A minibinder against a putative endonuclease from Bacteroidota

The binder covers a patch of loops, helices and a strand on its target, a putative endonuclease from Bacteroidota. Positively charged arginines lie there beside aromatic and aliphatic side chains, and the 93-residue starting binder meets them mainly through its second helix.

Target sequence: MSSYNFYTYILTNKSKRVLYTGITNNLERRLYEHYTGADQPNSFTHKYQCYYLIWFERYQHVQQAIDREKEIKGWLRKKKVGLIGETNPDWRFLNEDIVEWPPSK

Starting binder sequence: QKSRKERQLDKLNKVLEKDDEVQEDIYAPFSQFVDDVLDGKLDSSAIGKDTNKMSVTDMLKLFMEYLKKNAPKAAKKFSKFYNKIKKEAKKLD

In silico complex, binder last:
């Protein structure tokens, strides 16, 4: 029996100043959706060009990812910065580890 | 070597980062504001100075005008603690 994949993730913009927390069951598709804005052109991530993945965690069960997202969204910015620094201290953009980036035509 | 407007924006950024009330709904439009100032895309006529000549407090005033135009909900929230931020910015002028 294959496990489901659920992700809580944090995006930033090119200048690494903006933070966005999200949840998905398909990280590759979700990164594409953020970049294109086709489903939500007025979204925060499209408006502020917040397409660059800098942190994520995988969960087997959706409720685990939901609870983590709610927790992280409730944090002050400095705590989110601390979390990112634990696994990605250089704030490397992780997109190309997940998907061809930037998306081709 | 950083330009004067880069140094003033860095100072304002540090003031905003220290304040617990400044969250992503303020900080995200601030990030865009910084880019627009550095790219020379921002109308500074409301302040009456070239952005290269602005103090930290001048930059803060320009940012409030930017919020009013581009993110009115964020402007309303920011106005509630703007004077606190302004006091901190003046210390850096």
């Amino acid at each position: 029996m294959s496990s489901y994949n659920f992700y809580t993730y944090i995006l930033t913009n090119k200048s690494k100043r903006v933070l966005y927390t999200g949840i998905t069951n398909n990280l590759e598709r979700r990164l594409y959706e953020h970049y294109t804005g086709a489903d939500q052109p007025n979204s925060f991530t499209h408006k502020y060009q917040c397409y660059y993945l800098i942190w994520f965690e995988r969960y087997q069960h959706v409720q685990q990812a939901i609870d983590r997202e709610k927790e992280i969204k409730g944090w002050l910015r400095k705590k989110k910065v601390g979390l990112i620094g634990e696994t990605n201290p250089d704030w490397r953009f992780l997109n190309e580890d997940i998907v061809e980036w930037p998306p081709s035509k | 070597q950083k330009s004067r407007k880069e140094r003033q924006l860095d100072k304002l950024n540090k003031v905003l980062e220290k304040d617990d009330e400044v969250q992503e709904d303020i900080y995200a439009p601030f990030s865009q504001f910084v880019d627009d100032v550095l790219d020379g895309k921002l109308d500074s006529s409301a302040i009456g100075k070239d952005t290269n000549k602005m103090s930290v407090t001048d930059m803060l005033k320009l940012f409030m005008e930017y919020l009013k135009k581009n993110a009115p909900k964020a402007a309303k929230k920011f106005s509630k603690f703007y004077n606190k931020i302004k006091k901190e910015a003046k210390k850096l002028d």

Every structure here is computed, and every binding outcome is inferred from those structures rather than measured. Each design is made from, and compared with, the current lead, which at first is the starting binder.

1. Tyr27Met replaces a second-helix tyrosine that rests against target Arg17 and Arg77. Its predicted effect on binding is favorable, and this design becomes the current lead. Met27 only grazes target Arg17 and Val18, but binder Glu17 gains a salt bridge to target Arg77, and binder Ser31 a hydrogen bond to target Arg17. Removing the ring may free both arginines to reach better partners.

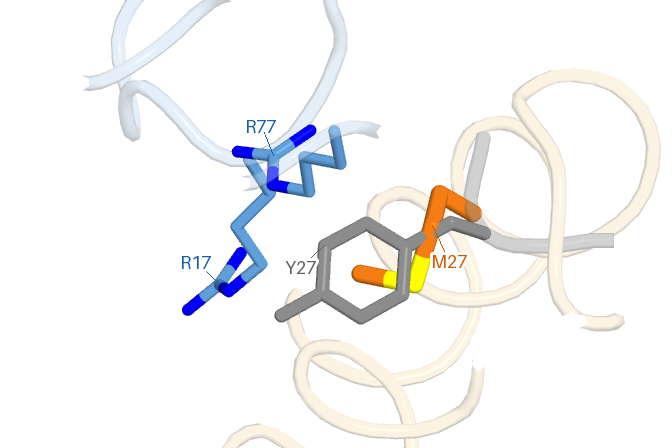
Tyr27Met near target Arg17 and Arg77, with the old side chain gray, the new one orange and target residues blue. Only one of the repeated predictions is pictured each time, with dashes for its possible hydrogen bonds; a bond that most other predictions lack is treated as absent in the text.

2. Phe30Trp and Gln32Trp change second-helix residues that touch target Arg17 and Tyr48, respectively. Predicted binding is greatly diminished, and the current lead stays. The binder cannot be placed reliably, so no contacts explain the result; two indole rings may be too bulky here.

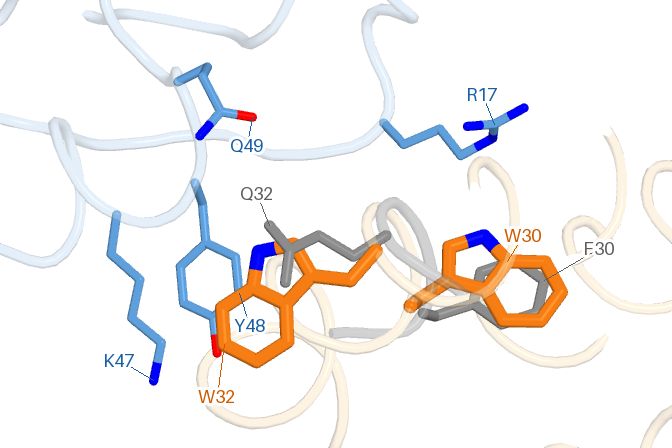
Phe30Trp and Gln32Trp, laid onto the earlier pose, with target Arg17, Lys47, Tyr48 and Gln49.

3. Ser31Trp replaces a second-helix serine hydrogen-bonded to target Asn13, Ser15 and Arg17, while Gln32Tyr replaces the glutamine against target Tyr48. Once both are in the sequence, expected affinity is lower, and neither is kept. Trp31 lies against target Arg17 and Val18 and Tyr32 still meets Tyr48, but the binder shifts, and its Phe30 and Val34 leave target Arg17. The added bulk probably cannot make up for the serine's hydrogen bonds.

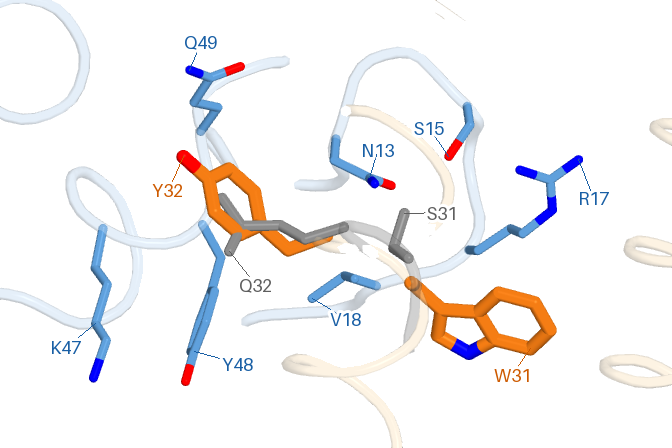
Ser31Trp and Gln32Tyr with target Asn13, Ser15, Arg17, Val18 and Tyr48.

4. The binder is altered by Met27Tyr, where methionine brushes target Arg17 and Val18, and by Phe81Ile, in the fourth helix with no lasting target contact. Its modelled grip is loosened, and the current lead stands. Tyr27 returns to target Arg17 and Arg77, and binder Glu17 loses its salt bridge. This mirrors design 1, making tyrosine the likelier cause.

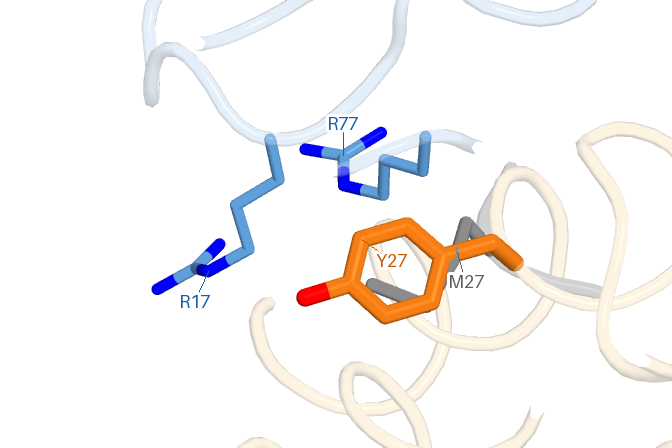
Met27Tyr with target Arg17 and Arg77.

5. Glu17Trp replaces the first-helix glutamate paired with target Arg77, and Leu42Val changes a loop residue without a regular target partner. The computed call on binding is favorable, and both enter the current lead. Trp17 nestles against target Arg17, Arg77, Val81 and Trp91, hydrogen-bonding to the Arg17 backbone and, through its own backbone, to Arg77. Binder Asn13 now touches target Arg17, and the backbone of binder Val22 bonds to target Arg77. The indole plausibly fills a partly nonpolar hollow, though this design does not separate the two replacements.

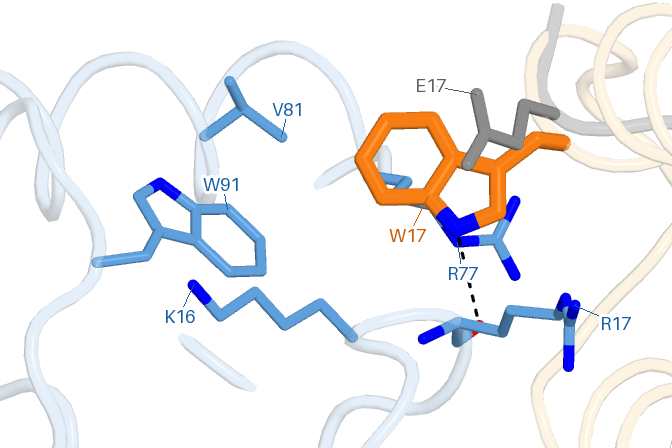
Glu17Trp with target Arg17, Arg77, Val81 and Trp91.

6. Trp17Met exchanges the ring lying among target Arg17, Arg77, Val81 and Trp91 for a flexible chain. Predicted binding is diminished, so tryptophan stays. Met17 only skims target Lys16, Arg17 and Arg77, and the new contacts of binder Asn13 and Val22 disappear. This single replacement suggests that the broad, hydrogen-bonding indole supplies something nonpolar character alone does not.

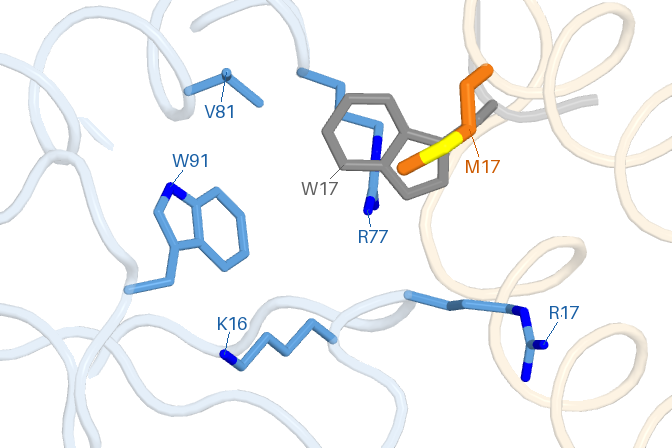
Trp17Met with target Lys16, Arg17, Arg77, Val81 and Trp91.

7. Ala71Glu, in a loop, and Phe81Ile, in the fourth helix, replace residues with no persistent target contact. With both in the sequence, expected affinity is higher, and this becomes the current lead. Glu71 forms a salt bridge with target Lys47 and a hydrogen bond to target Tyr48, which binder Gln32 no longer touches. Ile81 still has no regular target partner. The new polar contacts are a plausible reason, but neither replacement is tested alone.

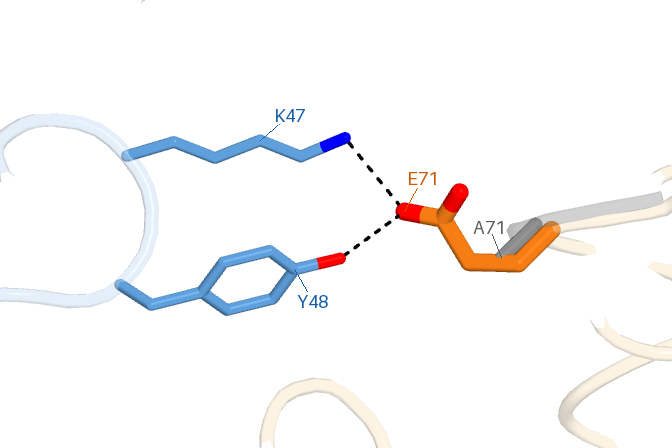
Ala71Glu with target Lys47 and Tyr48.

8. The binder is altered by Trp17Arg, at the ring touching target Arg17, Leu19, Arg77, Val81 and Trp91, and by Pro29Asp, at a second-helix proline against target Tyr48. Its modelled grip is greatly loosened, and both are dropped. No dependable bound arrangement emerges. A positive charge between target arginines and a carboxylate against an aromatic ring could each be responsible.

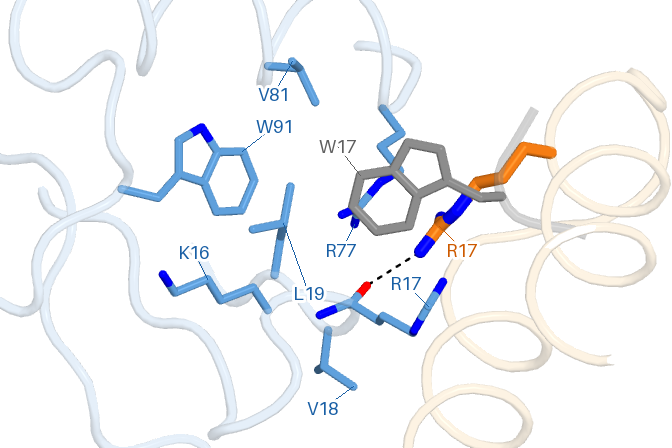
Trp17Arg with target Arg17, Leu19, Arg77, Val81 and Trp91.

9. Trp17Leu replaces the same ring, and Glu24Asp shortens a second-helix glutamate that touches target Leu19, hydrogen-bonds to its backbone and pairs with target Arg77. The computed call is strongly unfavorable, leaving the current lead in place. Asp24 retains the glutamate's interactions, whereas Leu17 reaches only target Arg77, and binder Asn13 and Val22 lose contacts. The missing indole therefore seems the more likely cause.

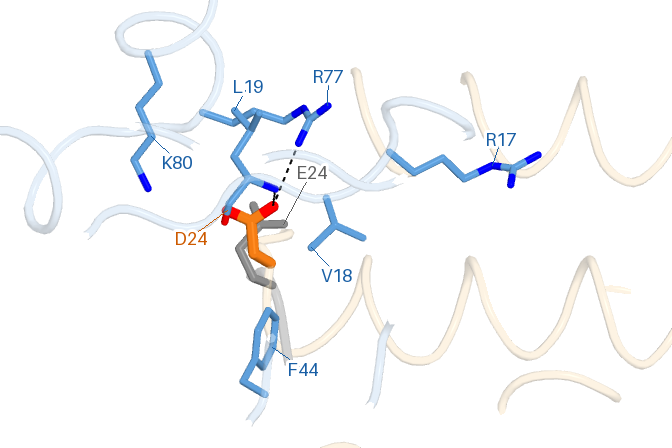
Glu24Asp with target Val18, Leu19 and Arg77.

10. Glu24Asp is now made alone, at the glutamate holding target Leu19 and Arg77. Predicted binding is roughly preserved, and the current lead keeps its glutamate. Asp24 maintains the hydrogen bond and salt bridge and also touches target Val18. Binder Met27 settles against target Arg17, while binder Trp17 loses target Val81. Either acid apparently serves, which points to Trp17Leu as the liability in design 9.

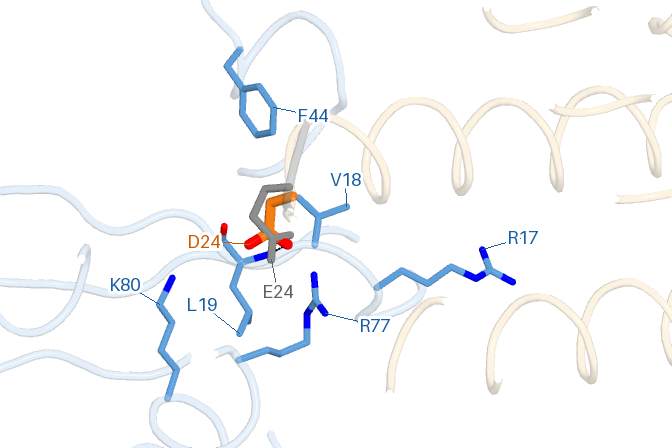
Glu24Asp with target Arg17, Val18, Leu19 and Arg77.

11. Glu24Met replaces the acid bound to target Leu19 and Arg77, and Ser31Leu the serine bonded to target Asn13, Ser15 and Arg17. Once both are present, expected affinity is far lower, and neither is retained. The binder's position is too uncertain for contacts to be read, but these nonpolar side chains cannot supply the original polar bonds, which may explain the loss.

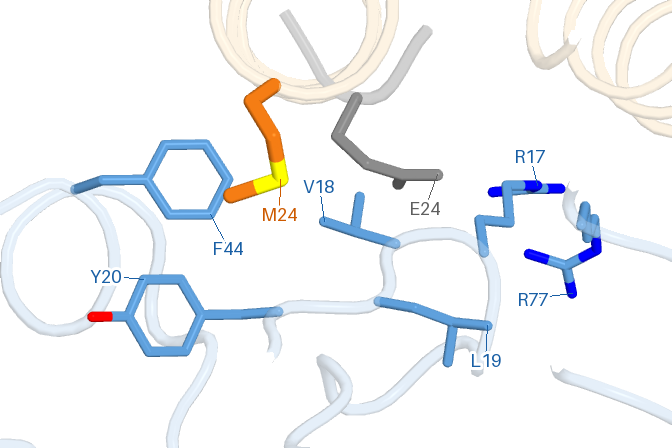
Glu24Met with target Val18, Leu19, Phe44 and Arg77.

12. The binder is altered by Trp17Glu, at the ring between target Arg17 and Arg77, and by Ser31Asp, at the serine bonded to target Asn13, Ser15 and Arg17. Its modelled grip is much loosened, and the current lead stands. Glu17 pairs with target Arg77, and Asp31 pairs with target Arg17 while still bonding to Asn13 and Ser15. The indole's packing and the backbone bond from binder Val22 are gone, and added salt bridges apparently do not compensate.

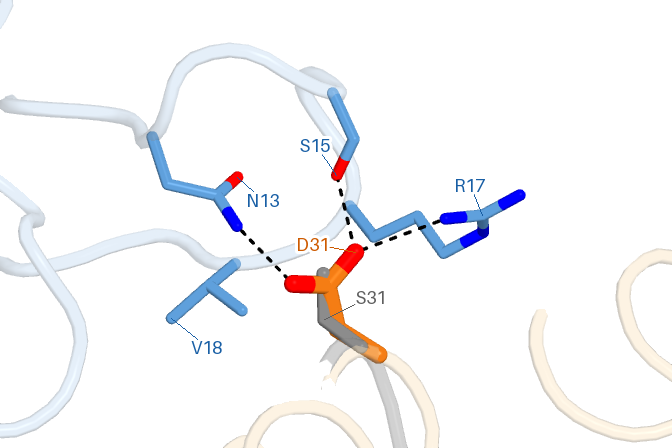
Ser31Asp with target Asn13, Ser15, Arg17 and Val18.

13. Ser31Glu alone puts a longer, charged side chain where serine bonds to target Asn13, Ser15 and Arg17. The predicted effect on binding is strongly unfavorable, so serine stays. There is no trustworthy placement to inspect. Glutamate probably fits this target loop poorly, despite the nearby positive charge.

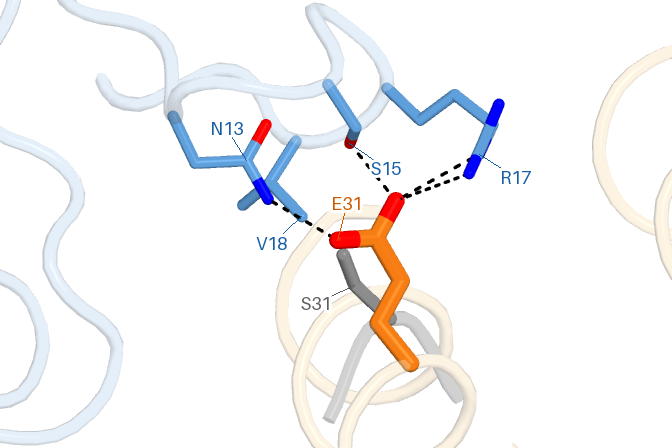
Ser31Glu with target Asn13, Ser15, Arg17 and Val18.

14. Glu24Asp and Ser31Asp change the acid facing target Leu19 and Arg77 and the serine facing target Asn13, Ser15 and Arg17. Predicted binding is sharply diminished, and the pair is discarded. Asp24 keeps the glutamate's partners and Asp31 forms a salt bridge with target Arg17, but binder Trp17 loses target Val81 and Trp91. Since Glu24Asp alone is about neutral, Asp31 is implicated, perhaps through the cost of burying its charge or by disturbing the tryptophan's fit.

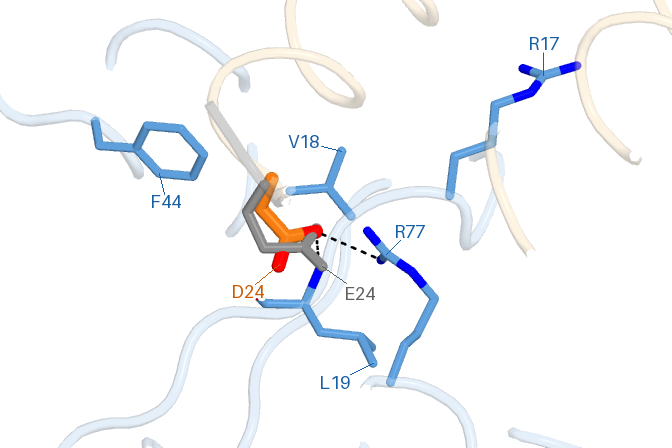
Glu24Asp with target Val18, Leu19, Phe44 and Arg77.

15. Arg7Lys changes a first-helix residue with no lasting target contact, and Glu24Asp shortens the acid at target Leu19 and Arg77. With both in the sequence, expected affinity is essentially unchanged, and the current lead is retained. Lys7 finds no regular partner, and Asp24 behaves as in design 10. Both replacements conserve charge and probably disturb little.

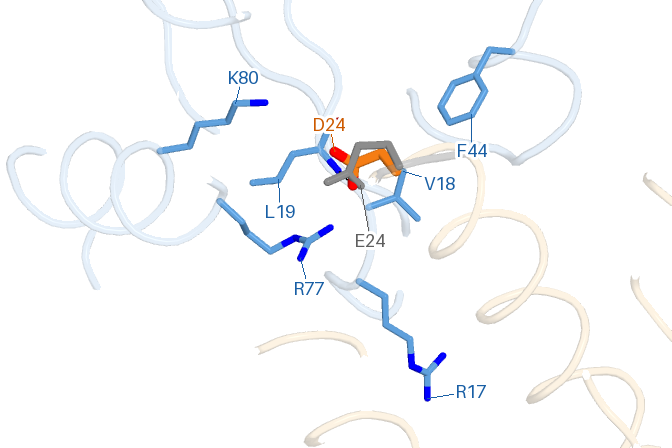
Glu24Asp with target Arg17, Val18, Leu19 and Arg77.

16. The binder is altered by Val22Phe, at a loop residue whose backbone bonds to target Arg77, and by Met27Leu, where methionine lightly contacts target Arg17, Val18 and Arg77. Its modelled grip is greatly loosened, and neither is carried forward. The complex is too uncertain to show why. A ring in the loop or a branched side chain in the helix might crowd the target arginines.

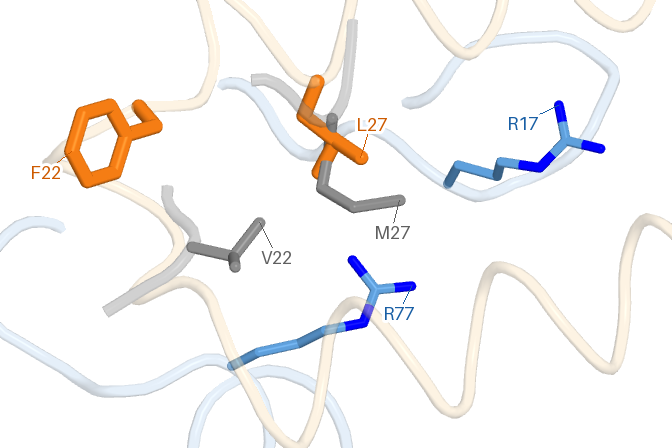
Val22Phe and Met27Leu with target Arg17 and Arg77.

17. Val22Trp and Glu24Trp replace the loop valine bonded to target Arg77 and the glutamate holding target Leu19 and Arg77. The computed call is strongly unfavorable, and the current lead stays. No reliable binding position is found. Loss of the carboxylate, added bulk or both could account for this.

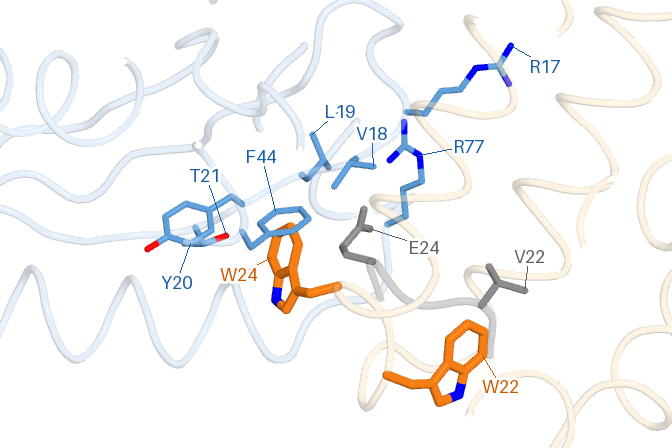
Val22Trp and Glu24Trp with target Val18, Leu19, Phe44 and Arg77.

18. Glu24Gln neutralizes the acid at target Leu19 and Arg77, and Ser31Met replaces the serine bonded to target Asn13, Ser15 and Arg17. Predicted binding is greatly diminished, and both are set aside. The binder's placement is again unresolved. Glutamine cannot form the salt bridge and methionine lacks the hydroxyl, so either may contribute.

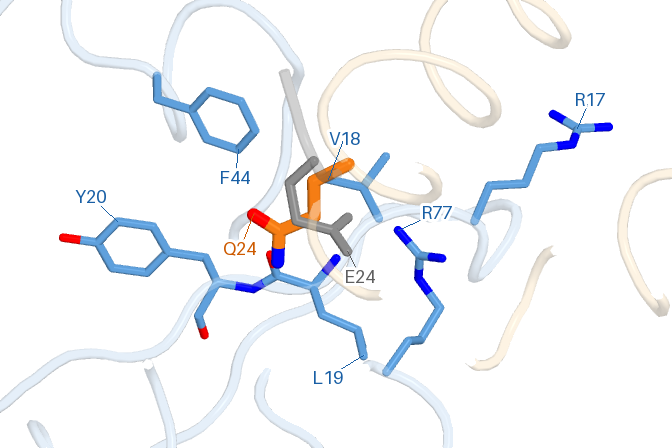
Glu24Gln, laid onto the earlier pose, with target Val18, Leu19 and Arg77.

The best overall is design 7, which carries Glu17Trp, Tyr27Met, Leu42Val, Ala71Glu and Phe81Ile. It is predicted to bind far better than the starting binder, and its interface is modelled with confidence.

Final binder sequence: QKSRKERQLDKLNKVLWKDDEVQEDIMAPFSQFVDDVLDGKVDSSAIGKDTNKMSVTDMLKLFMEYLKKNEPKAAKKFSKIYNKIKKEAKKLD

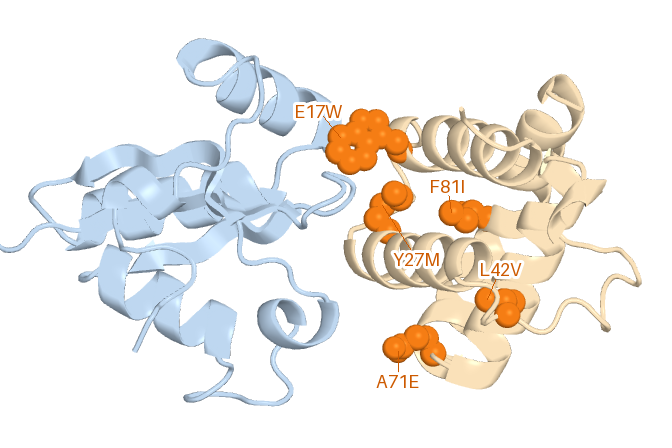
The whole final complex, with the target pale blue, the binder pale orange and side chains that differ from the start as orange spheres.

The predictions favor a binder that engages target Arg17 and Arg77 through packing as well as charge. At binder position 17 they favor tryptophan, which spans both arginines and reaches target Leu19, Val81 and Trp91. At position 24 they favor an acid, glutamate or aspartate, to join the target's Leu19 backbone and Arg77. At position 31 they favor serine, whose small hydroxyl suits the target loop bearing Asn13, Ser15 and Arg17. Methionine is preferred to tyrosine at position 27. Glutamate at position 71 appears useful against target Lys47 and Tyr48, though its gain is seen only alongside Phe81Ile.

Around these positions, the favored design keeps binder Ala28 against target Val18, Phe44 and Tyr48, Pro29 against target Tyr48, Asp20 against target Leu76, and the Val22 backbone bonded to target Arg77. The predictions argue against giving up Trp17 or enlarging Ser31, even when a salt bridge is gained. Removing the charge at position 24 and adding bulky aromatics at positions 22, 30 or 32 also look unfavorable, although that evidence comes only from paired replacements.